Designing a minibinder for a DUF1990 domain-containing protein

The target is a DUF1990 domain-containing protein from Acidobacteriota: MFSINRPSPKQIEEFIEQSKNLALSYHPIGIAKQNPSGFAVDEASAVIGSAREAFARAKTALMNWKHFALGWVELFPQGASIEPGSDVAVLARHLGLWSLNGCRVVYAIDDEDGARFGFAYGTLTNHAECGEEIFEVSLNEREEVVYWIRAVSKPTALLARIGYPVTRSFQARFRRDSIRAMQRALGSPSPSGIGLG

The starting binder is: DDDDDDYEEFFMKIFRIGYKSLKKFAKDPKKYEKKFGKKFDPKLVKEFKKNFKKVEKAVKKGPKSPEAKYYFAKAQLTLLKL

The predicted pose of the binder on its target:
Amino acid sequence: MFSINRPSPKQIEEFIEQSKNLALSYHPIGIAKQNPSGFAVDEASAVIGSAREAFARAKTALMNWKHFALGWVELFPQGASIEPGSDVAVLARHLGLWSLNGCRVVYAIDDEDGARFGFAYGTLTNHAECGEEIFEVSLNEREEVVYWIRAVSKPTALLARIGYPVTRSFQARFRRDSIRAMQRALGSPSPSGIGLG
Amino acid sequence: DDDDDDYEEFFMKIFRIGYKSLKKFAKDPKKYEKKFGKKFDPKLVKEFKKNFKKVEKAVKKGPKSPEAKYYFAKAQLTLLKL
């Protein structure tokens, strides 16, 4: 959904309710782990903290959708679950338009060794793009907490296809800002060359 | 705030890229029909060109002007109907 004016809280509620009746716009679930032909594949990561305590905070940050605390993106509903089957709406500003796009959480990541945690969501048929995105935190052998994003996507709306360089710019901006949001959630500054503090 | 200022700089950069993209479409919509394998409604193409002309006029006053933002949004909405 696109609009000149910011959608009202009621419009957002109705959009999410309608999304429950929609299918994923892609197949298969798990496509973001692959390199599918016809999709853009994007990946970014950064160290966001260190030690087991910071990893526990990183898990909580993901559970509270802090990776979406960007200022130009909002996630609905407030307090949305990260469990598979949860439907969310992503509200963003796009060159004078508001966009509202539906996604569904499709799988969880929680390794038995306790060193990886996250989830993936995929686009619903009311989304301007088609694809799946993974949001993951991990604790590596150096005791670094790493936030990792991987997405596969292709545009479906004609506006997104004609303006694909704009679409790619917003996608890249999202990944940069999402990393910064997770760094803020853990109290870490952007990389400065001093190392972890 | 610093985040708002950073977003404004990003907006201006992206506006220029988006403006060029829409201008290319306005110049040759039939090229895009061939590329996408889809015929566009001539009424909607005409409506888009009308709104984009207003964008071109308003940008002379500044790309951040309310008029430029409004007609750029309307031109984008017209493309969504195609």

Every structure and binding effect described here is computed rather than measured.

Does F15->M/Y70->I in the binder leave predicted binding unchanged? Yes, roughly, so the starting design remains the running best. In helix 1, methionine settles against target L95, which the phenylalanine only grazed. In helix 4, isoleucine gives up the tyrosine's faint contact with target I4. A small hydrophobic gain may offset a small loss, or neither may matter much.

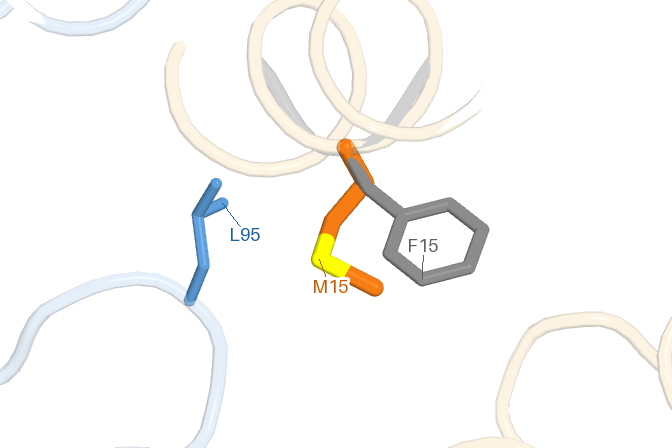
F15->M beside target L95, with the old side chain in gray, the new in orange and the target in blue. Each close-up shows one of several predicted models, with close polar atoms joined by dashes; the text goes by what most predictions agree on, which may be fewer bonds.

With F72->V/L82->F, is modelled binding tightened or loosened? Loosened, by the look of it, and both changes are dropped. Binder F72 in helix 4 rests on target L95, which the shorter valine scarcely reaches. At the binder's tail, either side chain meets target L158, while binder F36 loses target I162. Thinner hydrophobic coverage is a plausible cause.

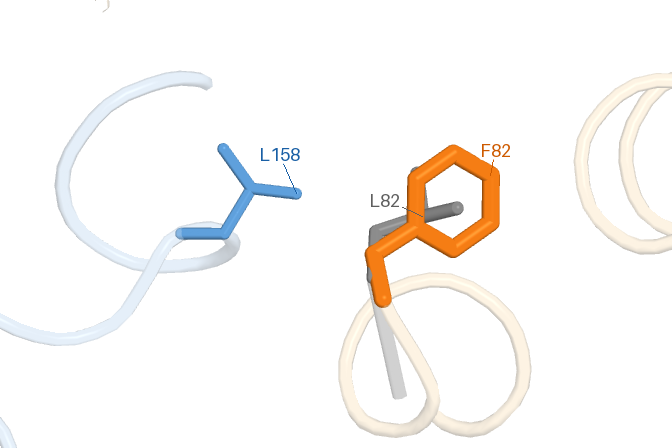
L82->F beside target L158.

Would the Q76->Y/L77->E variant be a stronger or a weaker candidate for binding? Weaker, the prediction says, so it is set aside. In helix 4, Q76 hydrogen-bonds to the backbone of target L95 and lies against target L97 and L159; tyrosine keeps only L97. Binder L77 covers target F2, I4 and L97; glutamate keeps only I4. Losing a hydrogen bond and placing a charge on a greasy patch could both hurt.

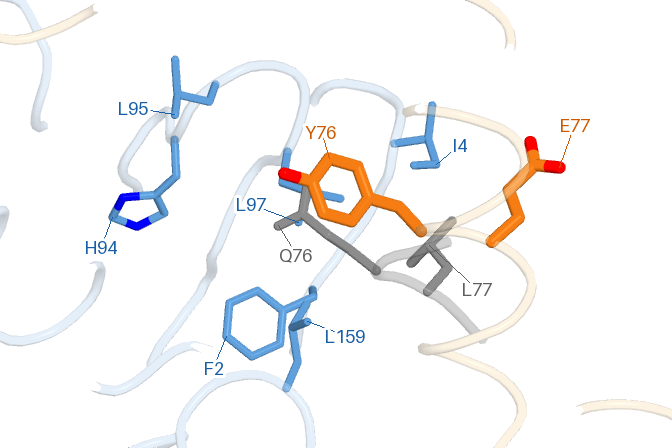
Q76->Y/L77->E among target F2, I4, H94, L95, L97 and L159.

Does S21->F/Y70->L leave binding unchanged? No, predicted binding goes down, and the running best stands. Binder S21 in helix 1 skims target I162, G163 and P165. Phenylalanine leans on P165, but binder I17 loses that same residue, so the ring may merely displace a neighbour. Leucine at binder position 70 drops the light touch on target I4.

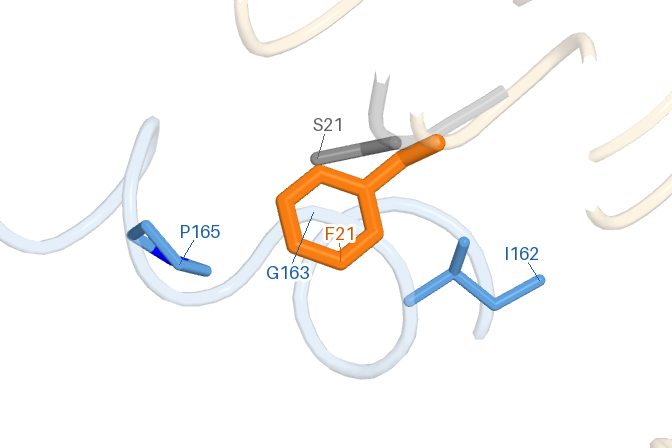
S21->F near target I162, G163 and P165.

With F36->K/Q76->I, is binding tightened or loosened? Loosened, as modelled, and neither change is kept. In helix 2, F36 lies across target L158, R161 and I162, whereas lysine just brushes target A160. Isoleucine cannot make the glutamine's hydrogen bond to the target backbone. The binder also shifts, with its F25 and Y32 leaving target I162 and its F40 leaving target L158, which suggests that one or both original residues help seat it.

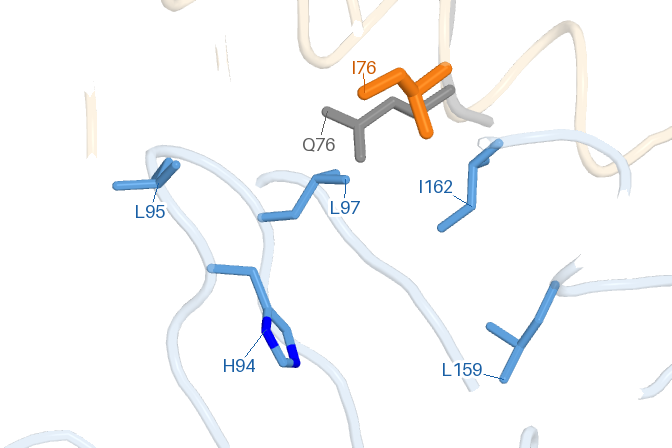
Q76->I among target H94, L95, L97, L159 and I162.

Would A73->M/L79->F make a stronger or a weaker binder? Weaker, it seems from the prediction, so the starting design stays. Both helix 4 side chains grow: methionine adds target G96 to I4 and L97, and phenylalanine adds target L158 to L159 and I162. Yet binder Q76 loses target L159, and binder L82 loses target L158. The extra bulk may crowd a face that already fits closely.

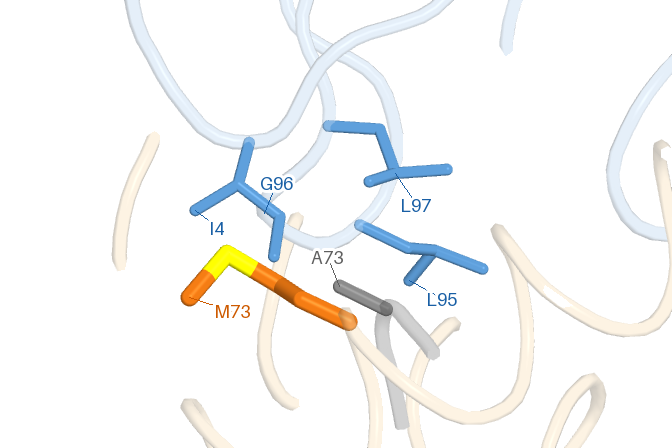
A73->M beside target I4, L95, G96 and L97.

Does F11->Y/I14->M leave binding unchanged? No, predicted binding goes up, and this variant becomes the running best. In helix 1, tyrosine rests on target L95 as phenylalanine did. Methionine keeps target V166, S169 and F170 but releases L95, and farther away binder L79 gains target L158. Flexible methionine might fit more comfortably than branched isoleucine, though the contacts do not clearly explain the gain.

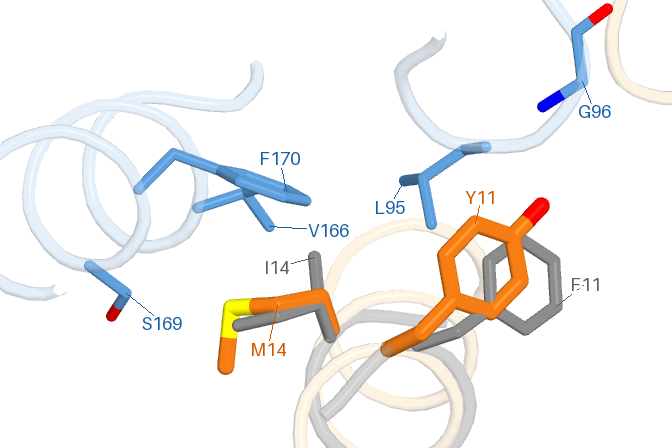
F11->Y/I14->M with target L95, G96, V166, S169 and F170.

With Y7->P/L79->I, is computed binding tightened or loosened? Seemingly neither, so the running best holds. Proline in helix 1 gives up the tyrosine's contact with target W72, while isoleucine meets target L158, L159 and I162 just as leucine did. Binder D6 loses its salt bridges to target R173 and R176, but binder D5 forms one with target R180, perhaps compensating.

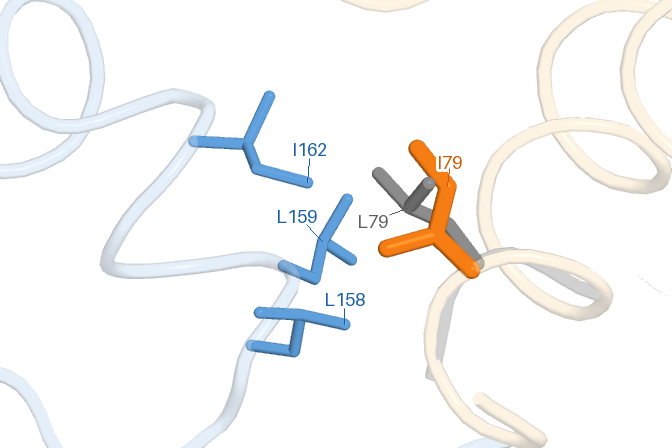
L79->I beside target L158, L159 and I162.

Would the Y11->D/L79->V variant be a stronger or a weaker candidate? Stronger, by prediction, and both changes join the running best. Aspartate stays against target L95 and adds a hydrogen bond to its backbone, while binder Y7 gains hydrogen bonds to target H94 and the backbone of target R93. Valine keeps target L158 and L159 but lets go of I162. The polar bonds could explain the gain, though the two changes cannot be separated.

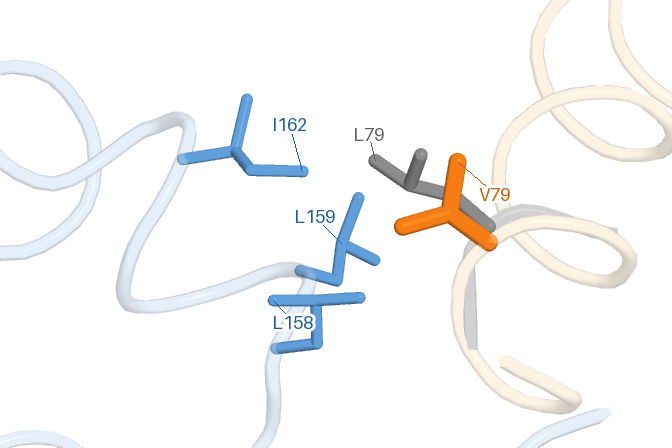
L79->V beside target L158, L159 and I162.

Does D3->S/L77->A leave binding unchanged? No, modelled binding falls, and the pair is discarded. In the binder's opening loop, neutral serine forfeits the salt bridge from D3 to target R180. Alanine reaches only I4 of the target's F2, I4 and L97 patch. Either loss could matter, and the second echoes what happened with glutamate at binder position 77.

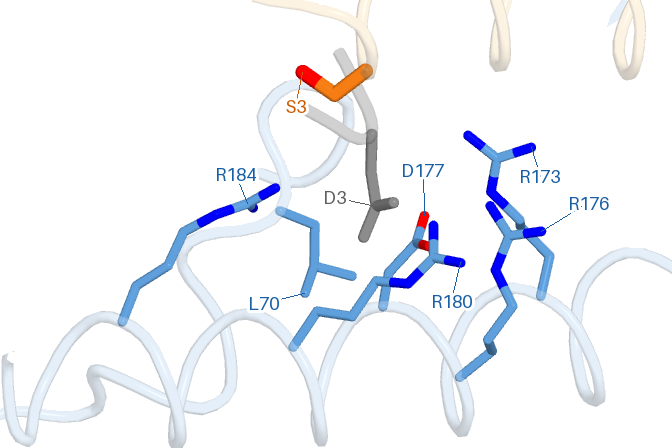
D3->S with nearby target residues, including R173, R176 and R180.

With D5->L/S21->H, is binding tightened or loosened? Tightened, according to the prediction, and this becomes the running best. Binder D5 had no lasting contact, whereas L5 hydrogen-bonds to target R173 through its own backbone, so any benefit may come from how the loop lies. Histidine sits against target G163 and P165, where serine offered a light touch at most. It may suit this spot better than the larger, nonpolar phenylalanine, but each arrived with another change.

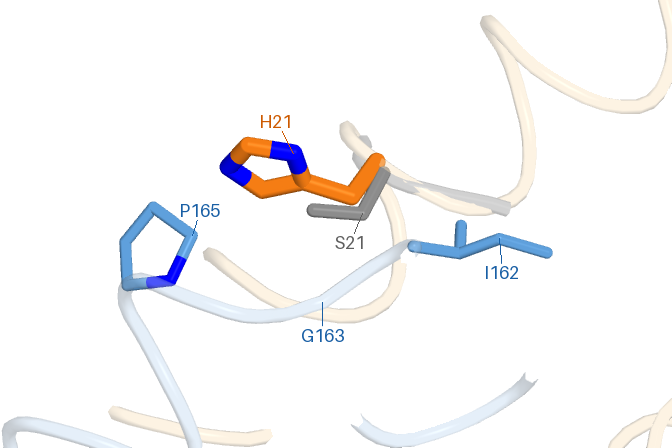
S21->H near target I162, G163 and P165.

Would Y7->L/F15->R be expected to bind more strongly or more weakly? Neither; it seems equivalent and is not adopted. Leucine keeps target W72 but loses the tyrosine's contact with target F170 and its hydrogen bonds to target R93 and H94. Arginine, like phenylalanine, only grazes target L95. The contacts do not explain why these losses cost so little, which cautions against treating binder Y7 as essential.

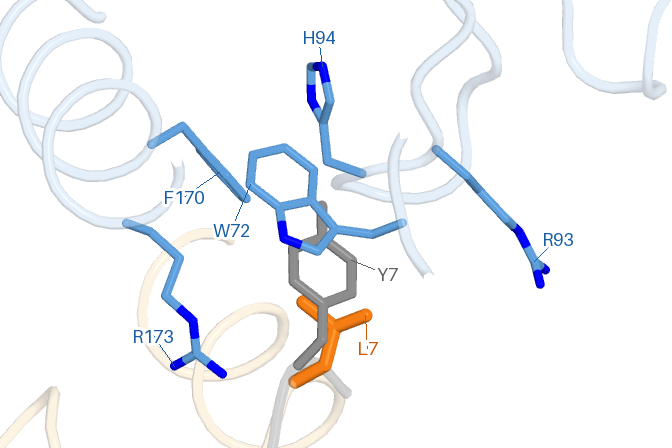
Y7->L among target W72, R93, H94, F170 and R173.

Does I17->L/K24->P leave predicted binding unchanged? Yes, more or less, and the running best is retained. In helix 1, leucine adds target P165 to the existing contact with V166, while position 24 has no lasting contact either way. Elsewhere, binder H21 loses target G163 and binder Y7 its bond to target H94, so gains and losses may cancel.

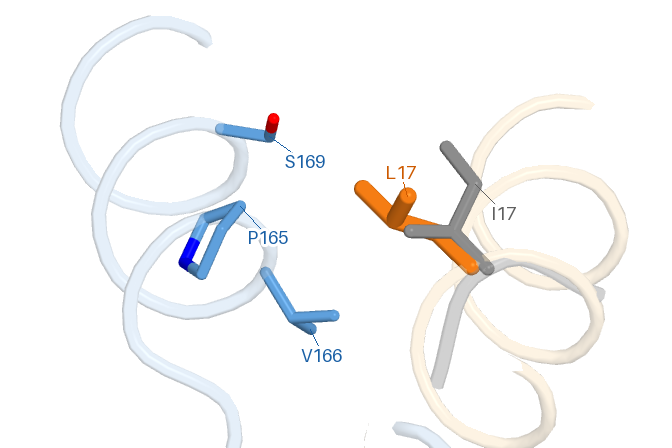
I17->L beside target P165, V166 and S169.

With D3->S/L5->D, is modelled binding tightened or loosened? Loosened, it appears, and neither change is carried forward. In the running best, the backbones of D3 and L5 hydrogen-bond to target R176 and R173 respectively. Neither replacement holds a steady contact. An aspartate at position 5 apparently cannot stand in for one at position 3, suggesting that the loop's arrangement matters beyond its net charge.

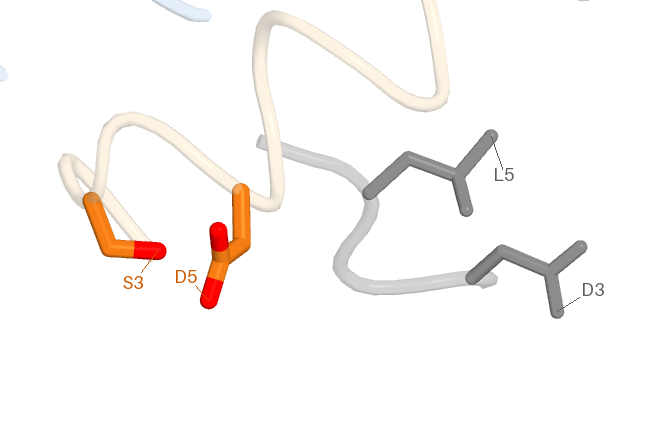
D3->S/L5->D, with the old binder laid onto the new pose and no target residue near enough to draw.

Would the L5->W/L77->W variant be a stronger or a weaker candidate? Far weaker, as predicted, and it is rejected. Binder W5 loses the backbone hydrogen bond to target R173, although W77 still covers target F2, I4 and L97. Binder Y7 loses target R93, H94 and F170, and both it and binder D11 now engage target R173. The bulky rings may disturb how helix 1 sits, though neither can be blamed alone.

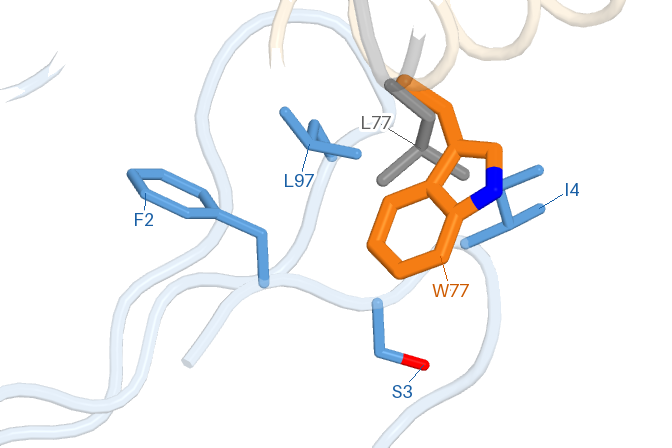
L77->W beside target F2, S3, I4 and L97.

The best design overall carries D5->L/F11->D/I14->M/S21->H/L79->V. It is predicted to bind far better than the start, with a confidently modelled interface. Its sequence is: DDDDLDYEEFDMKMFRIGYKHLKKFAKDPKKYEKKFGKKFDPKLVKEFKKNFKKVEKAVKKGPKSPEAKYYFAKAQLTVLKL

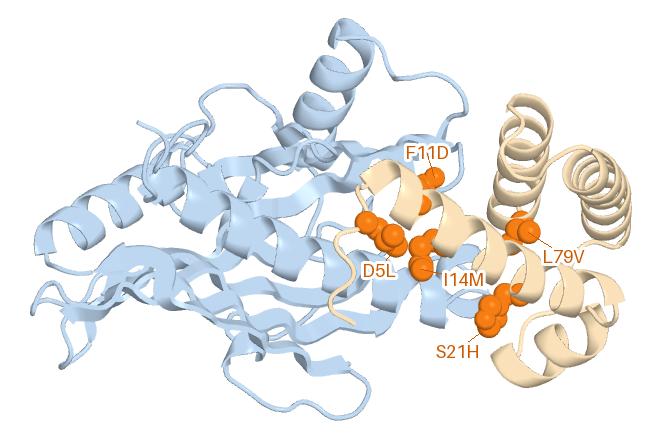
The whole final complex, with the target pale blue, the binder pale orange and side chains that differ from the start as orange spheres.

What, then, does this target want? The predictions favor a broad hydrophobic face with a few hydrogen bonds to the target backbone. In binder helix 4, that means phenylalanine at 72 against target L95, glutamine at 76 bonding to that residue's backbone, leucine at 77 on target F2, I4 and L97, and aliphatic side chains at 79 and 80 by target L159. Binder aromatics F25, Y32, F36 and F40 cover the target surface around L158 and I162.

In helix 1, they favor F10 and M14 against target S169 and F170, aspartate at 11 by the backbone of target L95, and histidine at 21 by target G163 and P165. The acidic opening loop, with D3 and L5, lies along the target's arginines. Binder positions 7 and 15 seem more forgiving.

Since the changes came in pairs, the warnings are inferences: avoid shrinking binder residue 72 or 77, putting a charge at 36 or 77, replacing D3 or Q76, or adding bulk at 5, 73, 77 or 79.